Designing a minibinder for ParE

The target is the plasmid stabilization system protein ParE from Gracilimonas, or possibly one domain of it. The site spans helical surface, a strand and the loop near the N-terminus.

Target sequence: MDDHNFSVRLTEESKENYQQIKTYLISEFGVQVFNFFSEKFLGSLSLISVNPHLFPVFDKAKNIHKAVIRKEVSIFYEINEKENEVIILSIFDNRKDTPDF

Starting binder, 69 residues: MKLNFDGWFDDPDDKVIVARFMLRKYRMALRRELRKNGRADPEDIREYKRLARRYKRLLKKHERELAAQ

A model of the two together, with the target as the first chain:
């Protein structure tokens, strides 16, 4: 069976980030653009769950990784190897400032 | 362990997207396994079929919920 090795959870901040991106995309570009983004977002989370080291380290000292969706949206996450858990810290529009961690 | 998005979203449109993604995932996994020509693991085939049917039912359910809004 093809199992994912890491659980994935969203922080409250990343849930808020997702809702802000959803509202923005629907308002500016329509539901179809948001649906495409959301599909790519879920795909990225699936890849992270299988291999959380697939995407580059963004901040080595803080153990933060960065996955980019279509060059415009970034997923920032940390890996808890001990608990086999990935924590999605922030979801951010690359055209804006990088989030503070 | 299986990837699980349960409880992440409350809105029907988000649930439709999740169900559609998961259905596609298991349909693709099933197709890959079937292409193994006799080297396929029958337990994996059964599991992927079961999961694809589950997410197909969820997709229909959430599509109806979305249409009712």
């Amino acid at each position: 069976m093809d199992d994912h090795n890491f659980s994935v959870r969203l922080t409250e901040e990343s849930k808020e980030n997702y809702q802000q991106i959803k509202t923005y995309l629907i308002s500016e570009f329509g539901v179809q653009v948001f649906n495409f983004f959301s599909e790519k977002f879920l795909g990225s989370l699936s890849l992270i769950s299988v291999n959380p080291h697939l995407f580059p380290v963004f901040d080595k000292a803080k153990n933060i990784h960065k996955a980019v969706i279509r060059k415009e949206v970034s997923i920032f996450y940390e890996i808890n190897e001990k608990e086999n858990e990935v924590i999605i810290l922030s979801i951010f529009d690359n055209r804006k400032d990088t989030p503070d961690f | 362990m299986k990837l699980n998005f349960d409880g992440w979203f409350d809105d029907p449109d988000d649930k439709v997207i999740v169900a559609r993604f998961m259905l596609r995932k298991y349909r693709m996994a099933l197709r890959r396994e079937l292409r193994k020509n006799g080297r396929a693991d029958p337990e994996d085939i059964r599991e992927y079929k079961r999961l694809a049917r589950r997410y197909k039912r969820l997709l229909k359910k959430h599509e109806r919920e979305l249409a009712a809004q």

All structures and binding effects described here come from computer modelling, and none is measured. Each variant is built on, and compared with, the reference: the best design so far, initially the starting binder. Replaced residues always belong to the binder.

1. The first variant has glutamate in place of Ile17, which lies in the first helix against the target's Phe34 and Ser38. It is expected to be a far weaker binder, and no reliable bound arrangement emerges. Burying a carboxylate beside an aromatic ring probably costs hydration that nothing repays.

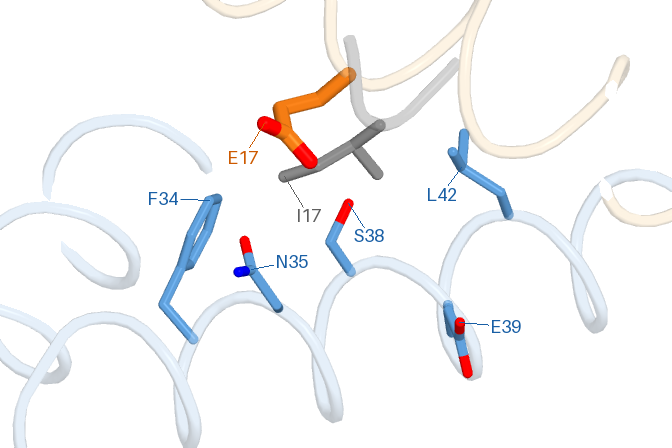
Glutamate in place of Ile17 near the target's Phe34 and Ser38, with the old side chain gray, the new one orange and target residues blue. Throughout, dashed lines are the polar contacts of just the one model drawn; the text follows the consensus of the predictions, so the two can differ.

2. Isoleucine in place of Phe9 comes with glutamate in place of Asp13. The loop residue Phe9 rests on the target's Tyr18, while Asp13, in the first helix, forms a salt bridge with the target's Lys22. The prediction is for a weaker binder. Ile9 finds no lasting partner, and Glu13 only grazes the target's Val31. Either lost interaction could be responsible.

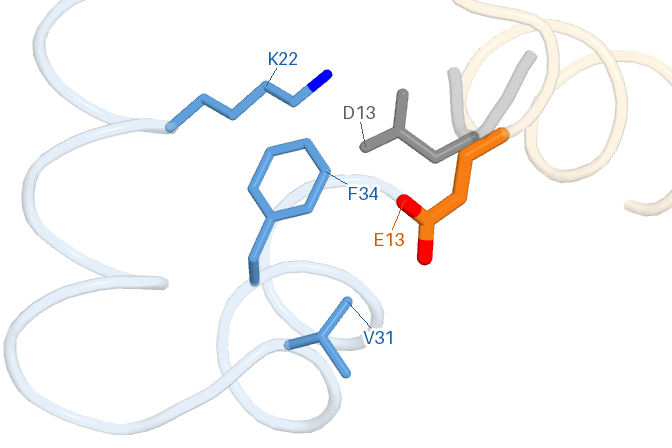
Glutamate in place of Asp13, with the target's Lys22, Val31 and Phe34.

3. Glycine in place of Phe9, alone, removes the side chain that meets the target's Tyr18. This variant is expected to bind more weakly. Gly9 makes no stable contact, and the neighboring Trp8 leaves the target's Val8 and Leu45. The phenyl ring seems to help seat the whole loop.

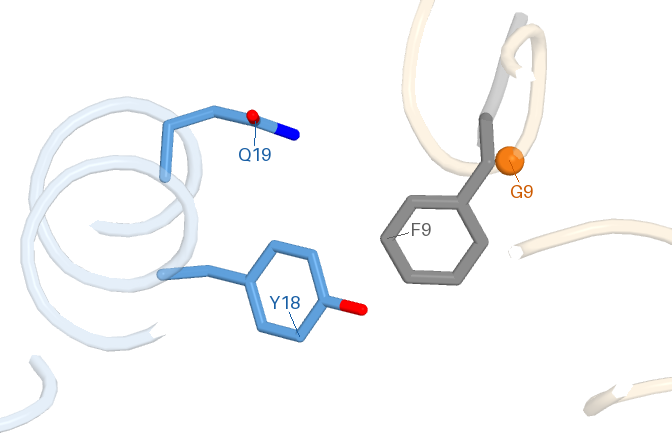
Glycine in place of Phe9, with the target's Tyr18 and Gln19.

4. Asparagine in place of Phe9 offers the target's Tyr18 a polar amide. A weaker binder is expected. Asn9 holds no contact, and the binder's Trp8 again gives up the target's Val8 and Leu45, now touching its Lys15. A small polar group is apparently a poor substitute for a broad nonpolar face.

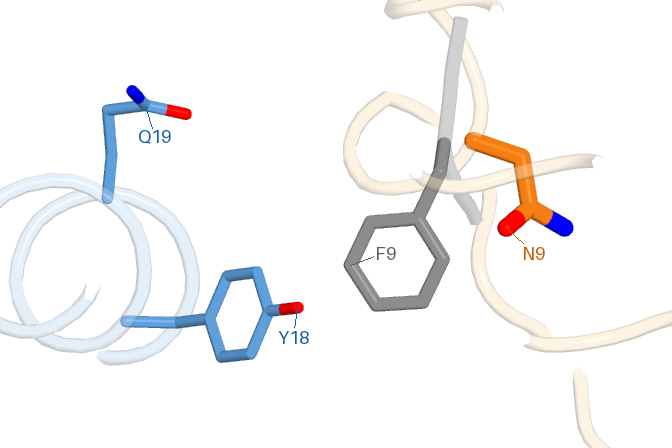
Asparagine in place of Phe9, beside the target's Tyr18 and Gln19.

5. This variant combines glutamate in place of Phe9, the partner of the target's Tyr18, with tyrosine in place of Phe21, which lies in the first helix over the target's Leu42 and Gly43. It is expected to be a weaker binder. Tyr21 keeps the old contacts, but Glu9 has none that persist, and the binder's Trp8 shifts toward the target's Tyr18. Position 9 is the likelier cause, though the replacements are not separated.

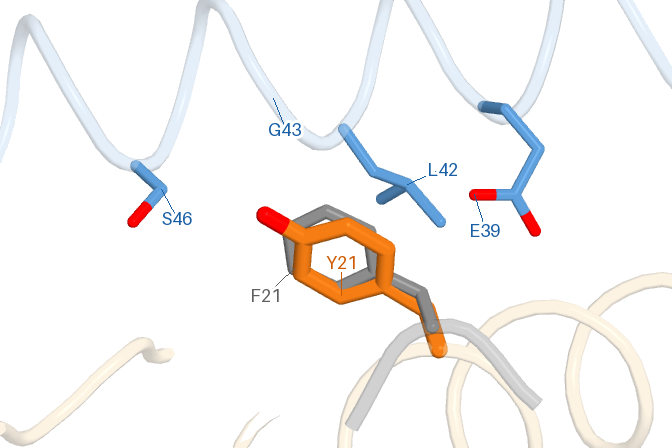
Tyrosine in place of Phe21, with the target's Glu39, Leu42, Gly43 and Ser46.

6. Tyrosine in place of Arg24 is paired with glutamine in place of Glu47. Arg24 reaches from the first helix to form a salt bridge with the target's Glu39; Glu47, in the second helix, has no regular target partner. Much weaker binding is expected, with no dependable placement on the target. The lost charge pair, the bulky ring or a disturbance within the binder could each contribute.

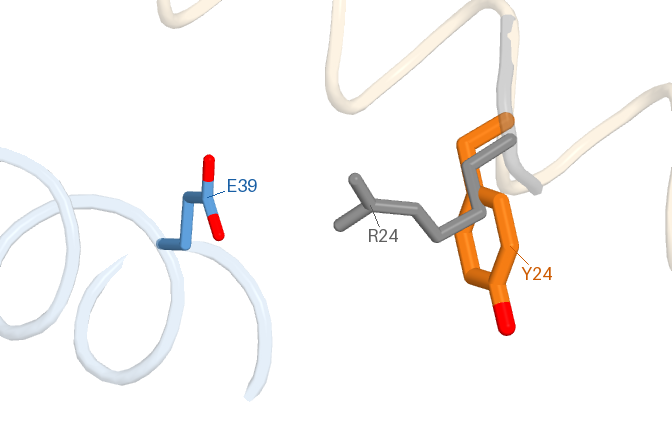
Tyrosine in place of Arg24, with the target's Glu39.

7. Methionine in place of Arg24 removes the charge facing the target's Glu39 but keeps a long, flexible chain. The variant is expected to bind about as well as the reference, which stays unchanged. Met24 makes no sustained contact, so the salt bridge appears dispensable, and its loss alone is unlikely to explain variant 6.

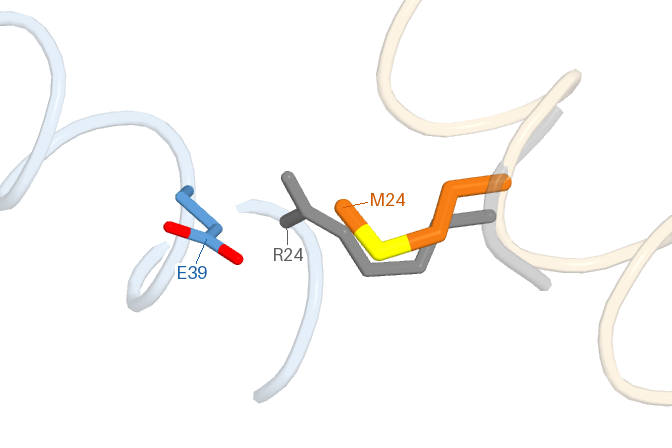
Methionine in place of Arg24, with the target's Glu39.

8. Asparagine in place of Asp14 neutralizes a first-helix residue paired with the target's Lys22, and tyrosine in place of Glu47 alters a position without a target partner. The result is expected to be a far weaker binder, and its position on the target is uncertain. An amide cannot form the salt bridge, which may matter, but position 47 also changes in the similarly affected variant 6.

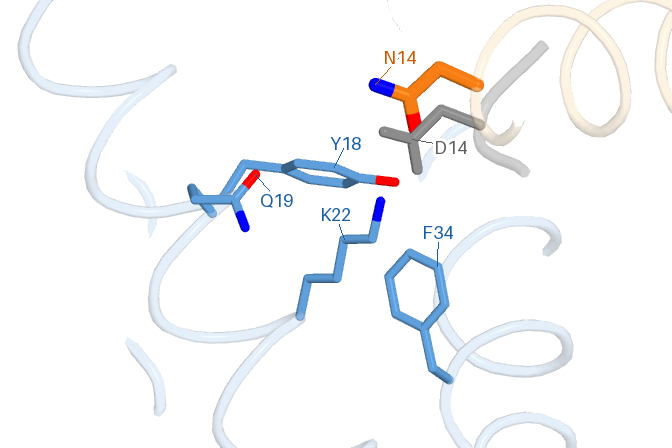
Asparagine in place of Asp14, with the target's Tyr18, Gln19, Lys22 and Phe34.

9. Tyrosine in place of Phe9 adds just a hydroxyl to the ring touching the target's Tyr18. This too is expected to be a weaker binder. Tyr9 keeps no firm contact and the binder shifts: its Lys2 and Asn4 form backbone hydrogen bonds with the target's Val8, while its Trp8 loses that residue and the target's Leu45. Aromaticity alone seems insufficient, perhaps because the hydroxyl needs room or water.

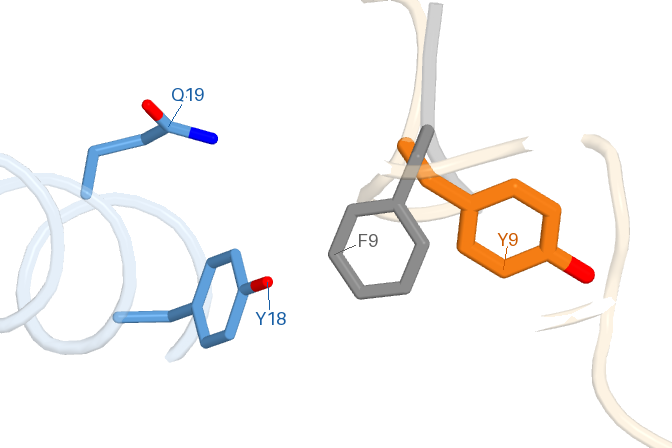
Tyrosine in place of Phe9, near the target's Tyr18 and Gln19.

10. Leucine in place of Ile17, which contacts the target's Phe34 and Ser38, accompanies phenylalanine in place of His62, a second-helix residue with no stable target contact. Expected binding is about the same, and neither replacement is kept. Leu17 touches the target's Phe34 and Asn35, while Phe62 remains unengaged. Together with variant 1, this suggests that nonpolar character matters more at position 17 than exact branching.

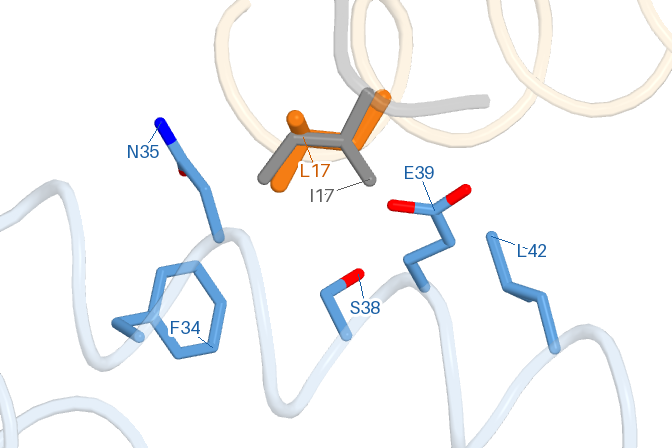
Leucine in place of Ile17, with the target's Phe34, Asn35 and Ser38.

11. Isoleucine in place of Pro12, early in the first helix, comes with glutamate in place of Lys36, in the loop between the helices. Neither original residue consistently touches the target. The variant is expected to be a stronger binder and becomes the reference, carrying both replacements forward. The new residues also lack steady target partners, so contacts do not explain the gain. Backbone preference or overall charge may be involved, and neither replacement can be credited alone.

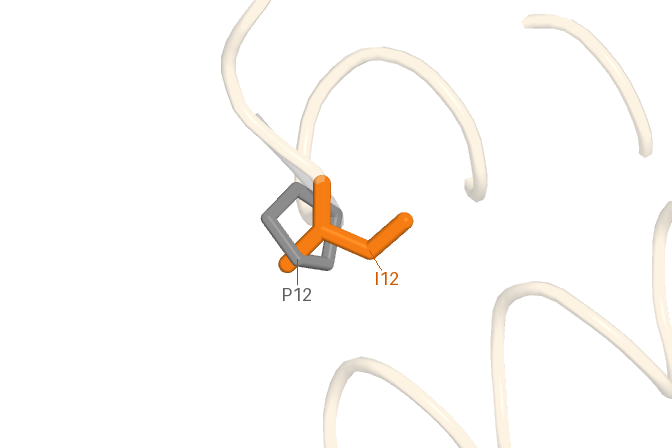
Isoleucine in place of Pro12, with no target residue close enough to draw.

12. Asparagine in place of Asp41 changes a loop residue that just brushes the target's Met1, alongside aspartate in place of Glu47, which has no target partner. A weaker binder is expected. Neither new residue settles against the target, and so small a contact change explains little. Effects on the binder's second helix are possible.

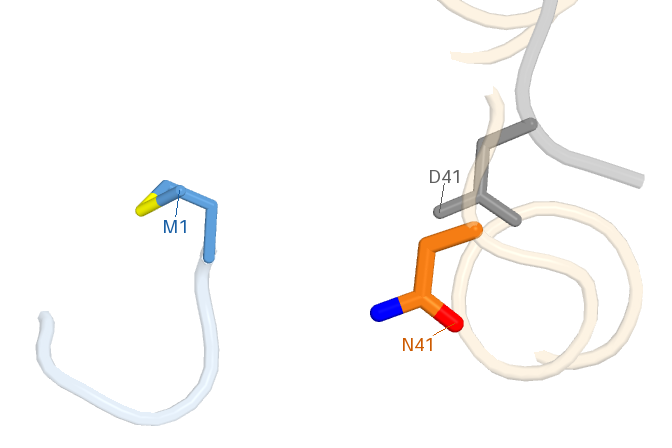
Asparagine in place of Asp41, with the target's Met1.

13. Arginine in place of Phe21 puts a charge where a ring covers the target's Leu42 and Gly43. With it comes alanine in place of Asp44, a second-helix residue hydrogen-bonded to the backbone of the target's Met1. This variant is expected to be a much weaker binder, and no trustworthy complex is obtained. Glycine leaves a flat surface that should suit a ring better than a charge, although the lost hydrogen bond may also count.

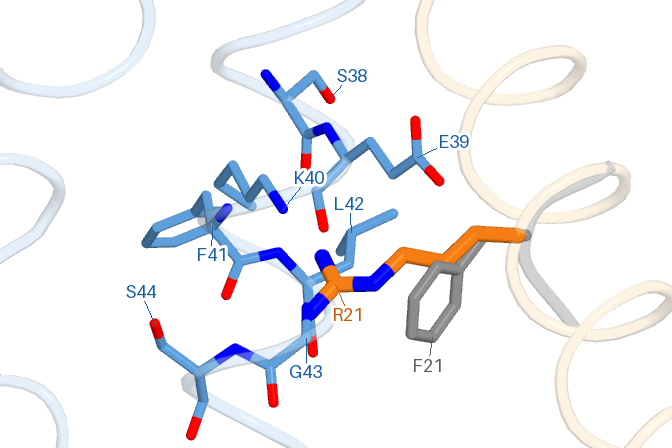
Arginine in place of Phe21, laid onto the earlier design's pose, with the target's Glu39, Leu42 and Gly43.

14. Leucine in place of Trp8 shrinks the loop side chain that sits on the target's Val8, Leu10 and Leu45. A stronger binder is expected, and this variant becomes the reference. Leu8 keeps those contacts, while the binder's Phe5 gains the target's Val8 and Ser46, and its Phe9 gains the target's Leu10. The smaller residue probably lets both rings settle closer, outweighing losses that include the salt bridge from the binder's Asp11 to the target's Lys22.

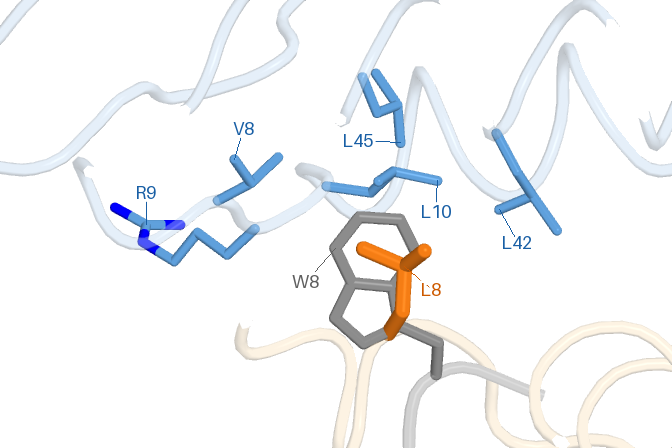
Leucine in place of Trp8, with the target's Val8, Leu10 and Leu45.

15. Glutamate in place of Asp14 is combined with glycine in place of Arg24. Asp14 now hydrogen-bonds to the target's Gln19 as well as pairing with its Lys22, and Arg24 pairs with the target's Glu39. The variant is expected to bind more weakly. Glu14 retains the salt bridge but trades Gln19 for contact with the target's Tyr18, and Gly24 has no partner. The longer acid may fit less well, or glycine may loosen the helix.

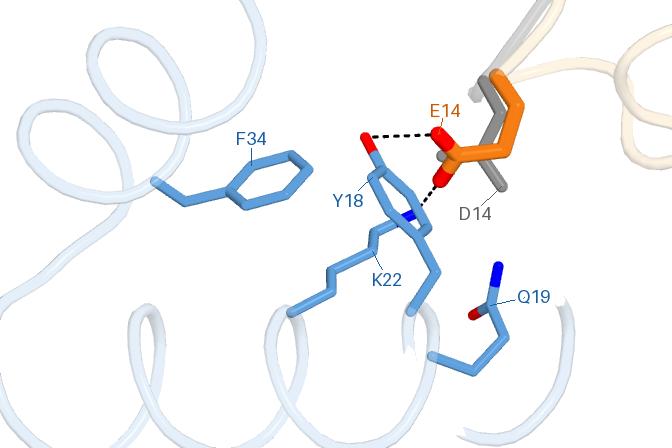
Glutamate in place of Asp14, with the target's Tyr18, Gln19 and Lys22.

16. Arginine in place of Lys2, a loop residue with a backbone hydrogen bond to the target's Asn5, joins valine in place of Leu8, which rests on the target's Val8, Leu10 and Leu45. A far weaker binder is expected. Arg2 only skims Asn5, and the new valine reaches just Leu10. Valine may be too short for this patch, though the lost hydrogen bond could share the blame.

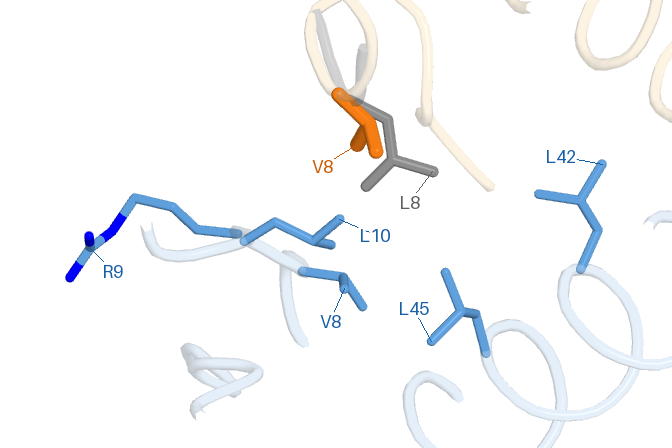
Valine in place of Leu8, with the target's Val8, Leu10 and Leu45.

The best design overall is variant 14, which differs from the start at Leu8, Ile12 and Glu36. Its interface is modelled with confidence, and it is expected to be a far stronger binder than the starting design.

Final sequence: MKLNFDGLFDDIDDKVIVARFMLRKYRMALRRELRENGRADPEDIREYKRLARRYKRLLKKHERELAAQ

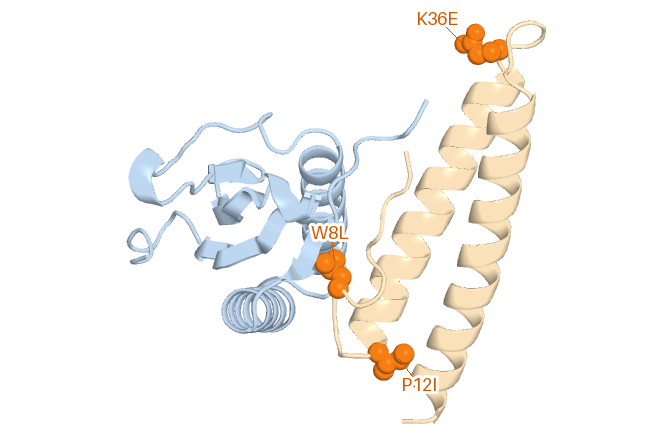
The final complex, with the target pale blue, the binder pale orange and side chains that differ from the start as orange spheres.

For this target, the predictions favor a nonpolar loop covering its Val8, Leu10, Tyr18, Leu42 and Leu45. The binder does this with Phe5, Leu8 and Phe9. Leucine is preferred to tryptophan at position 8, valine there is suspect, and no tested substitute matches phenylalanine at position 9. In the first helix, position 17 suits isoleucine or leucine against the target's Phe34, and a ring at position 21 over the target's Leu42 and Gly43 appears worth keeping.

Among polar contacts, the predictions favor retaining the binder's Asp13 and Asp14 near the target's Lys22, although neither is tested alone, while the salt bridge from position 24 seems optional. Ile12 and Glu36 are favored as a pair. Avoid acid at position 17, probably charge at positions 9 and 21 too, and be cautious with the binder's Glu47, since every variant altering it, always with a second replacement, is predicted to bind more weakly.